# A minibinder for a bS18 alanine N-acetyltransferase

A tryptophan on a β-strand, with two isoleucines just beyond it and polar residues around them, marks the site considered here. The target is the [ribosomal protein bS18]-alanine N-acetyltransferase of Armatimonadota, possibly one domain of it, and the binder is a helical protein of 92 residues. All structures and binding effects are computed, so however plausible, they remain unmeasured predictions.

Target sequence: MAGYQVEPMLESHMAAVMELERICNPAPWSESSFQAELSNHQATYLVATHNTTLVGFAGYWSIIDEAHVTNIAVHPNHRRNGVGRLLMERILEAAKTTDHTCSTLEVRAGNVAAITLYEKLGFVRCGLRKGYYPKDKEDAVVMWLYGLT

Starting binder: SKDEFFDELEEAMEEVLEEKRGEFKDKDEREEFRKKLRKSLEEFRKEASDDVGFDDVNDMFREFIKENGTEIFKFIASEIVFSFMQGKRRRQ

Here is the predicted structure of the unmutated complex.
């Protein structure tokens, strides 16, 4: 990926993370929630930069032996450049090295591009959470990736 | 506090048991899960220090699944831990 770097999310990224969160998430997490994630030993967050500009982030919670993806966001101007795939590959690599056996996520039922990406990564659709998203009550598709070993 | 931590964890357990009641084969399986998990939580609470956190919860549930691990028990346990962590995030 030319010009893109992936690194751990740090406190110094917080202003840029919050700006991107407001752009990407209709119900954005608070700054205090992201700050708490940086202190949480069961949370792993990565950022993507392009020429030092933050253009994406993703993270997961370690739940027993499962990596539950909590966030993935890519700046609209960078979405066709493989940043989402790069972030997911690095998140899953981190989960493998810390003994997670599988991964799961929720994705808006109408987000065909994201679902297609996750299927190409090996996630399979396993269920639906009706009315999951708070503002518009859109359904979430639940997807699982098995065999992270 | 330690008391607040365990109250919130038990609350997450009861919420998930009600929301996911249809995932169990029957009421007897759900009550078996509840009884076994309450026993594990009582033991965990007795041994837990004042700085108990998410690492400790994952460890307790990992042991719980080893001893009691059907696919449905693992699914429900994972939902409980997820609900607990999500609740803590929202309060921050």
């Amino acid at each position: 990926m030319a010009g893109y770097q992936v690194e751990p999310m740090l406190e110094s990224h917080m202003a840029a993370v919050m700006e991107l969160e407001r752009i990407c998430n209709p119900a954005p997490w608070s700054e205090s929630s992201f700050q708490a994630e940086l202190s949480n030993h069961q949370a792993t967050y990565l950022v993507a930069t392009h020429n030092t500009t933050l253009v994406g982030f993703a993270g997961y919670w370690s739940i027993i032996d499962e990596a539950h993806v909590t966030n993935i966001a890519v700046h609209p101007n960078h979405r066709r450049n493989g940043v989402g795939r790069l972030l997911m590959e690095r998140i899953l690599e981190a989960a493998k090295t810390t003994d997670h056996t599988c991964s799961t996520l929720e994705v808006r039922a109408g987000n065909v591009a994201a679902i297609t990406l996750y299927e190409k990564l090996g996630f399979v659709r396993c269920g639906l959470r009706k009315g999951y998203y708070p503002k518009d009550k859109e359904d979430a598709v639940v997807m699982w990736l098995y065999g992270l070993t | 506090s330690k008391d607040e931590f365990f109250d919130e964890l038990e609350e997450a357990m009861e919420e998930v048991l009600e929301e996911k009641r249809g995932e169990f084969k029957d009421k007897d399986e759900r009550e078996e899960f509840r009884k076994k998990l309450r026993k594990s939580l009582e033991e965990f609470r007795k041994e837990a220090s004042d700085d108990v956190g998410f690492d400790d919860v994952n460890d307790m549930f990992r042991e719980f699944i080893k001893e009691n691990g059907t696919e449905i028990f693992k699914f429900i346990a994972s939902e409980i831990v997820f609900s607990f962590m999500q609740g803590k995030r929202r309060r921050q």

The binder's third helix lies along the target's Asn40–Gln42 loop and reaches Ile64, while its fourth crosses Trp61 and Ile63. Each mutant is made from, and compared with, the best design so far, called the baseline.

## The third helix beside the target's Gln42

The change p.Asn58Ser, in the third helix, is predicted to improve binding and becomes the baseline. Serine keeps asparagine's hydrogen bond to the target's Gln42 and rests against that residue, but gives up contact with Ile63 and hydrogen bonds to the backbone of Ser62 and Ile64. Elsewhere, the backbone of binder Gln92 gains a hydrogen bond to target Ser30, while some third-helix packing disappears. This mixed exchange does not clearly explain the gain.

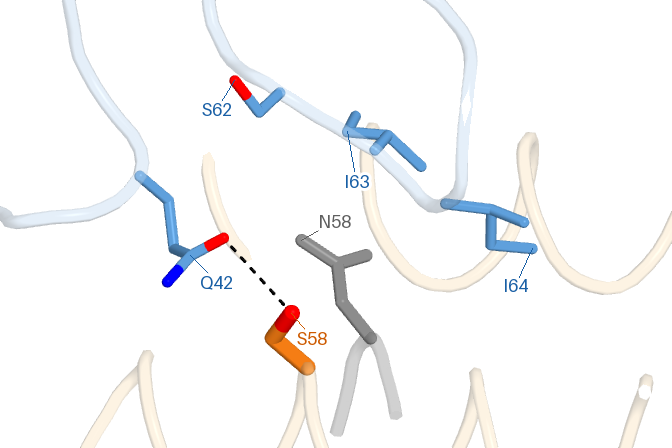
The p.Asn58Ser change, with the old side chain in gray, the new in orange and target Gln42, Ser62, Ile63 and Ile64 in blue. Dashes in these pictures mark polar contacts in a single prediction; some don't hold up in repeat predictions, and the text doesn't count them.

## The strand surface and neighbouring Arg129 of the target

With p.Phe82Lys, in the fourth helix, the modelled interaction gets weaker. Phenylalanine lies against the target's Trp61, Ile63 and His68. Lysine retains Ile63, hydrogen-bonds to His68 and forms a salt bridge with Glu106, but leaves Trp61 and brings its positive charge near Arg129. The new polar contacts apparently cannot make up for the ring.

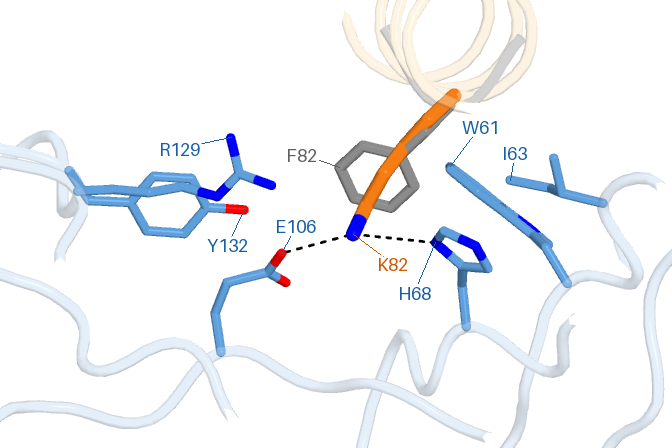
The p.Phe82Lys change among target Trp61, Ile63, His68, Glu106 and Arg129.

At the same position, p.Phe82Tyr ranks far lower than the baseline. Tyrosine keeps the target's Trp61 and Ile63 and adds a hydrogen bond to Tyr132, but loses His68. The hydroxyl may displace a closely fitted ring, suggesting that aromatic character alone is insufficient.

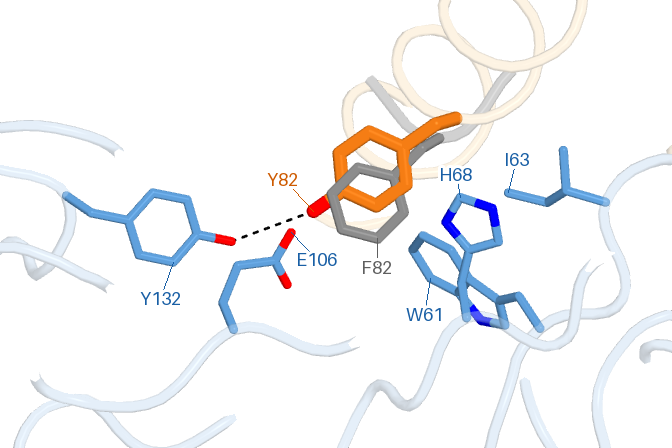
The p.Phe82Tyr change beside target Trp61, Ile63, His68 and Tyr132.

In the first helix, p.Glu19Tyr is predicted to impair binding severely. Glutamate only grazes the target's Arg129, and tyrosine finds no lasting partner. Losing a negative charge near arginine could contribute, but the contacts do not account for so large an effect.

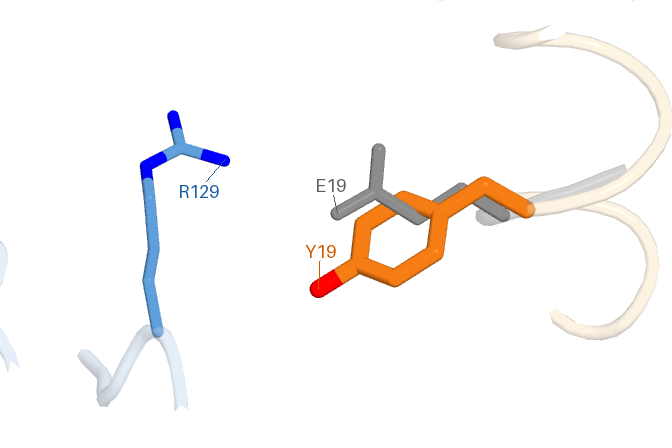
The p.Glu19Tyr change near target Arg129.

## Around the target's Ile64

The third-helix mutant p.Ser58Asp/p.Arg62Lys is expected to be a stronger binder, and both changes are carried forward. Aspartate preserves serine's contacts with the target's Gln42 and adds a hydrogen bond to the Ile64 backbone, plausibly because a carboxylate readily accepts one from a backbone amide. Lysine stays against Ile64 but lacks arginine's hydrogen bond to that backbone. Binder Asp55 meanwhile loosens its hold on target His41 and Gln42. Neither change is tested alone, so the credit cannot be divided.

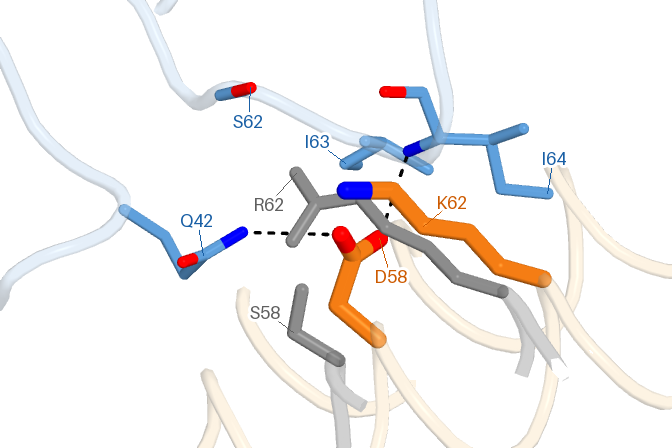
The p.Ser58Asp/p.Arg62Lys changes beside target Gln42, Ser62, Ile63 and Ile64.

The modelled interaction gets stronger with p.Val81Ile, in the fourth helix, and this mutant becomes the baseline. Valine at this stage touches only the target's Ile63, whereas isoleucine reaches Ile64 too. The extra carbon probably fills out this nonpolar contact while preserving valine's branched shape.

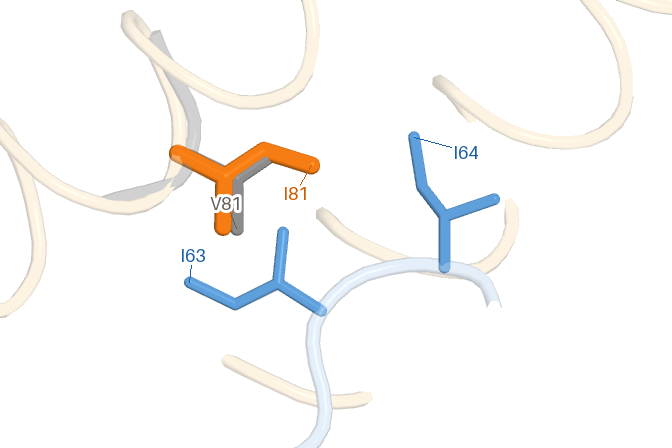
The p.Val81Ile change against target Ile63 and Ile64.

One helical turn earlier, p.Ala77Asp is predicted to be very harmful. Alanine just brushes the target's Ile64, while the mutant cannot be placed reliably on the target, leaving its contacts unknown. A larger, charged group may be hard to accommodate beside this nonpolar side chain and the acidic Glu66.

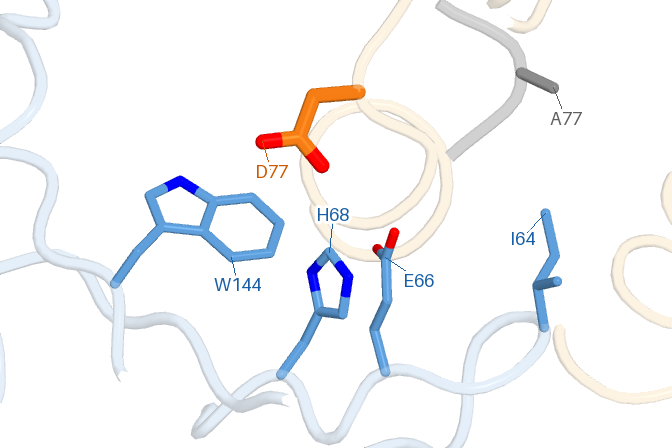
The p.Ala77Asp mutant laid onto the earlier design's pose, with target Ile64, Glu66, His68 and Trp144.

## The rim at the target's His41 and Tyr132

The third-helix change p.Asp55Thr is predicted to be harmless but no help, and is not kept. Aspartate now makes only glancing contact with the target's His41 and Gln42, while threonine hydrogen-bonds to Gln42. Such a bond may do little more than replace one with water.

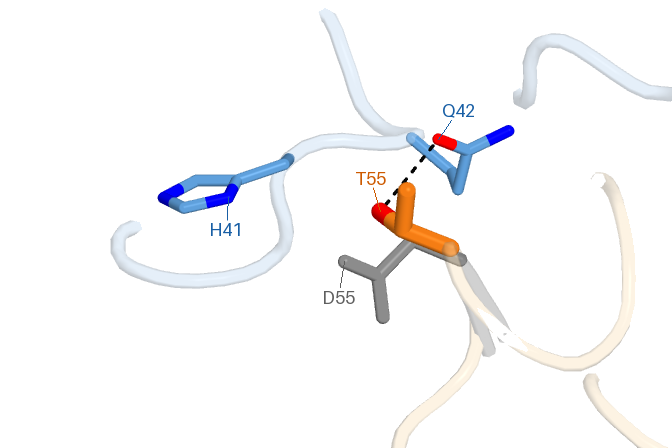
The p.Asp55Thr change beside target His41 and Gln42.

The mutant p.Asp55Gln/p.Arg90Tyr, altering the third and fourth helices, ranks lower. Glutamine stays as marginal to the target's His41 and Gln42 as aspartate, and tyrosine trades arginine's faint contact with Tyr132 and Pro134 for an equally faint one with Trp29. Binder Met85 gains contact with target Gln42, but binder Asp58 loses its hydrogen bond there and binder Arg89 leaves target Ala36. These indirect losses may matter, though neither change can be singled out.

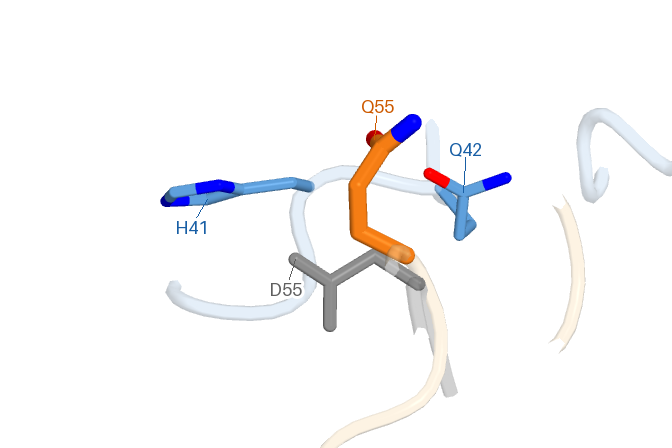
The p.Asp55Gln change beside target His41 and Gln42.

Predicted binding is essentially unchanged by p.Gln86Lys in the fourth helix, so the baseline stands. Like glutamine, lysine rests on the target's Trp61 and hydrogen-bonds to Tyr132, and it also lies against the tyrosine. Either long, polar-tipped side chain seems adequate.

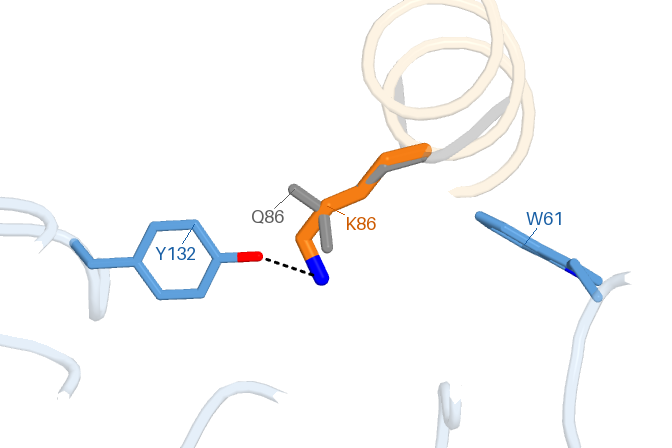
The p.Gln86Lys change with target Trp61 and Tyr132.

## The fourth helix across the target's Trp29 and Trp61

Near the binder's C-terminus, p.Arg89Leu ranks level with the baseline and is not adopted. Arginine spans the target's Trp29, Ser33, Ala36, Glu37 and Trp61, with a salt bridge to Glu37 and a hydrogen bond from its backbone to Ser33. Leucine keeps that hydrogen bond and the packing against Trp29, Ser33 and Glu37, while the backbone of binder Gln92 gains a bond to target Ser32. The salt bridge therefore appears replaceable.

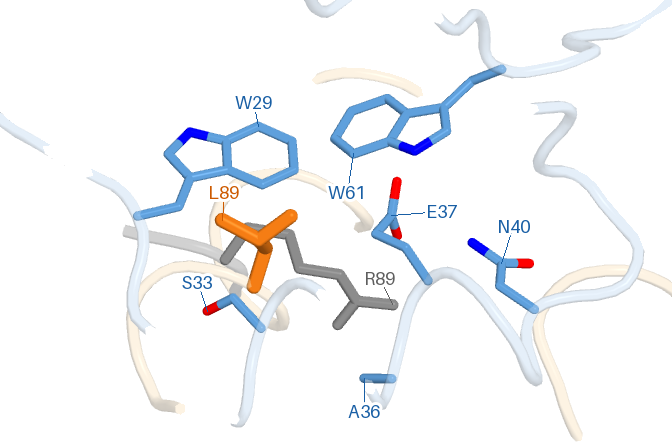
The p.Arg89Leu change among target Trp29, Ser33, Ala36, Glu37 and Trp61.

The mutant p.Phe82Met is expected to be a much weaker binder. Methionine retains the target's Trp61, Ile63 and His68, losing only the contact that phenylalanine now makes with Glu106. That seems little for so large a drop, but a flexible chain may fill this space less well than a flat ring.

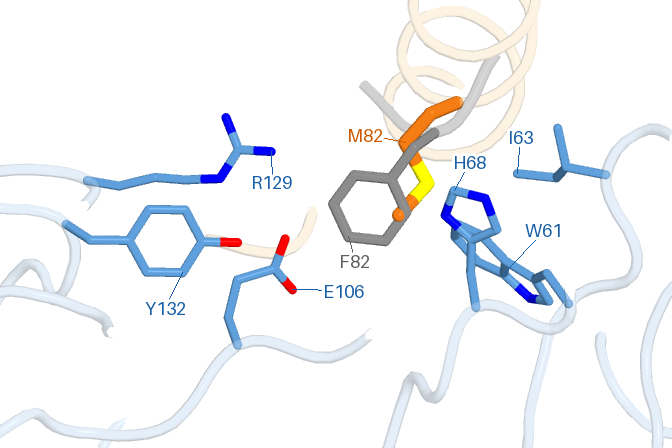
The p.Phe82Met change among target Trp61, Ile63, His68 and Glu106.

Removing a side chain with p.Arg89Gly is predicted to impair binding. Of arginine's contacts, only the backbone hydrogen bond to target Ser33 survives. Since leucine is tolerated, the likely cost is lost packing, perhaps compounded by glycine's tendency to loosen helices.

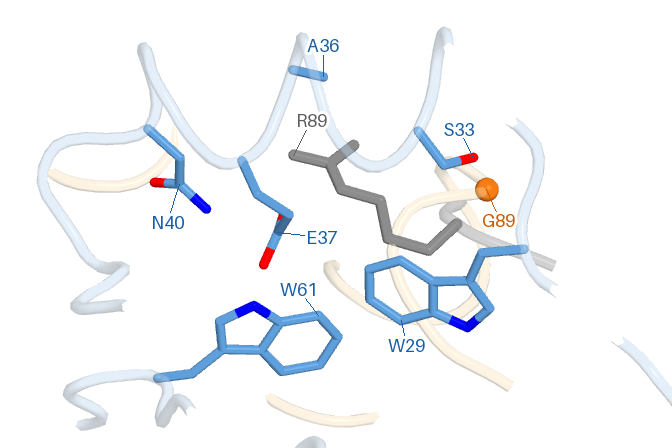
The p.Arg89Gly change among target Trp29, Ser33, Ala36, Glu37 and Trp61.

With p.Phe82Lys/p.Gln86Lys, the modelled interaction gets weaker. Binder Lys82 again bonds to the target's His68 and Glu106 while abandoning Trp61, and binder Lys86 preserves glutamine's contacts with Trp61 and Tyr132. Given the single mutants, the loss of phenylalanine is the probable cause.

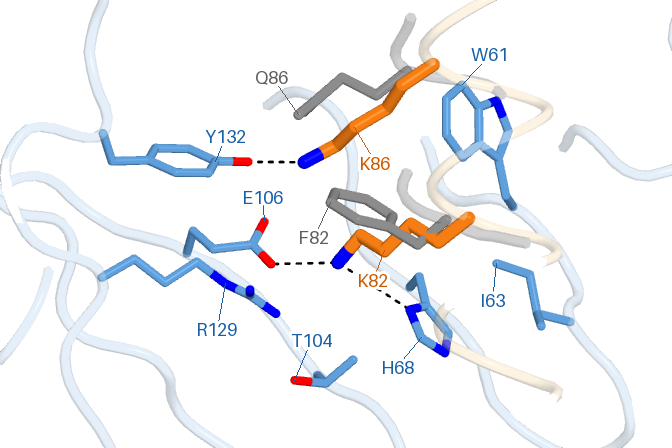
The p.Phe82Lys/p.Gln86Lys changes with target Trp61, Ile63, His68, Glu106 and Tyr132.

The fourth-helix pair p.Ser78Val/p.Arg89Leu leaves predicted binding about the same and is not retained. Valine replaces serine's hydrogen bond to the target's Glu66 with packing against Ile63 and Glu66. Leucine again forfeits the Glu37 salt bridge, this time staying against Trp61. Binder Gln92 gains contacts with target Ser32 and Ala36, while binder Gln86 loses its bond to target Tyr132. Gains and losses seem to balance.

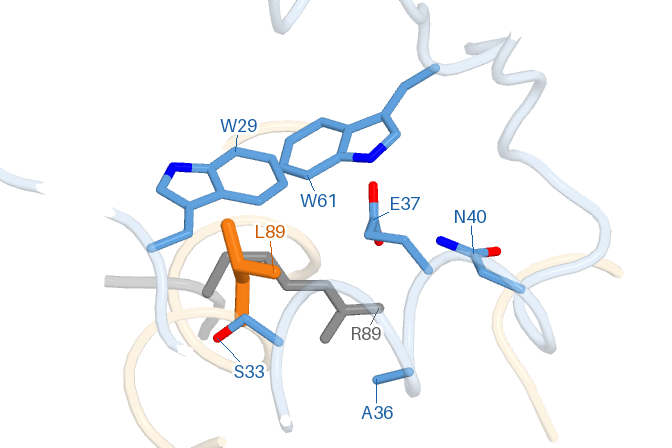
The p.Arg89Leu change among target Trp29, Ser33, Ala36, Glu37 and Trp61.

## The interface as a whole

The best design carries p.Asn58Asp/p.Arg62Lys/p.Val81Ile relative to the start. It ranks far higher than the starting binder, and its interface is predicted with confidence.

Best design: SKDEFFDELEEAMEEVLEEKRGEFKDKDEREEFRKKLRKSLEEFRKEASDDVGFDDVDDMFKEFIKENGTEIFKFIASEIIFSFMQGKRRRQ

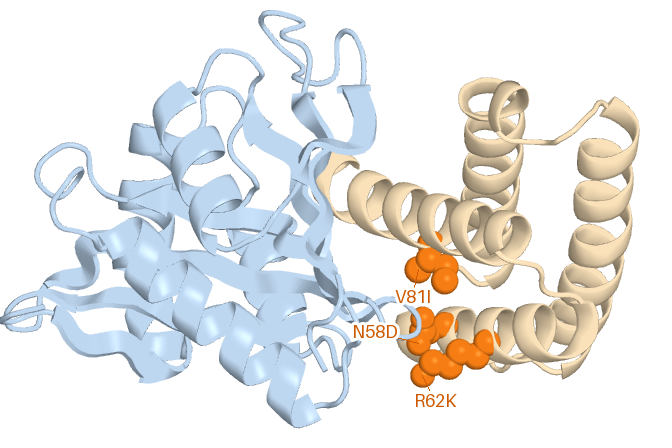
The final complex, with the target in pale blue, the binder in pale orange and side chains that differ from the start as orange spheres.

The predictions favor a nonpolar core over the target's Trp61, Ile63 and Ile64, with phenylalanine at binder position 82 and isoleucine at 81, supported by the untested Met85. In the third helix they favor Asp58 paired with Lys62, meeting the target's Gln42 and Ile64. Binder position 89 appears to need enough bulk to reach target Trp29, which arginine or leucine supplies, and position 86 accepts glutamine or lysine. Salt bridges from binder Lys74 and Glu79 to target Asp65 and Arg129 persist, although their value is untested.

The predictions disfavor lysine, tyrosine or methionine at binder position 82, aspartate at 77, tyrosine at 19 and glycine at 89. Above all, they argue against trading well-fitted nonpolar packing for an extra hydrogen bond or salt bridge.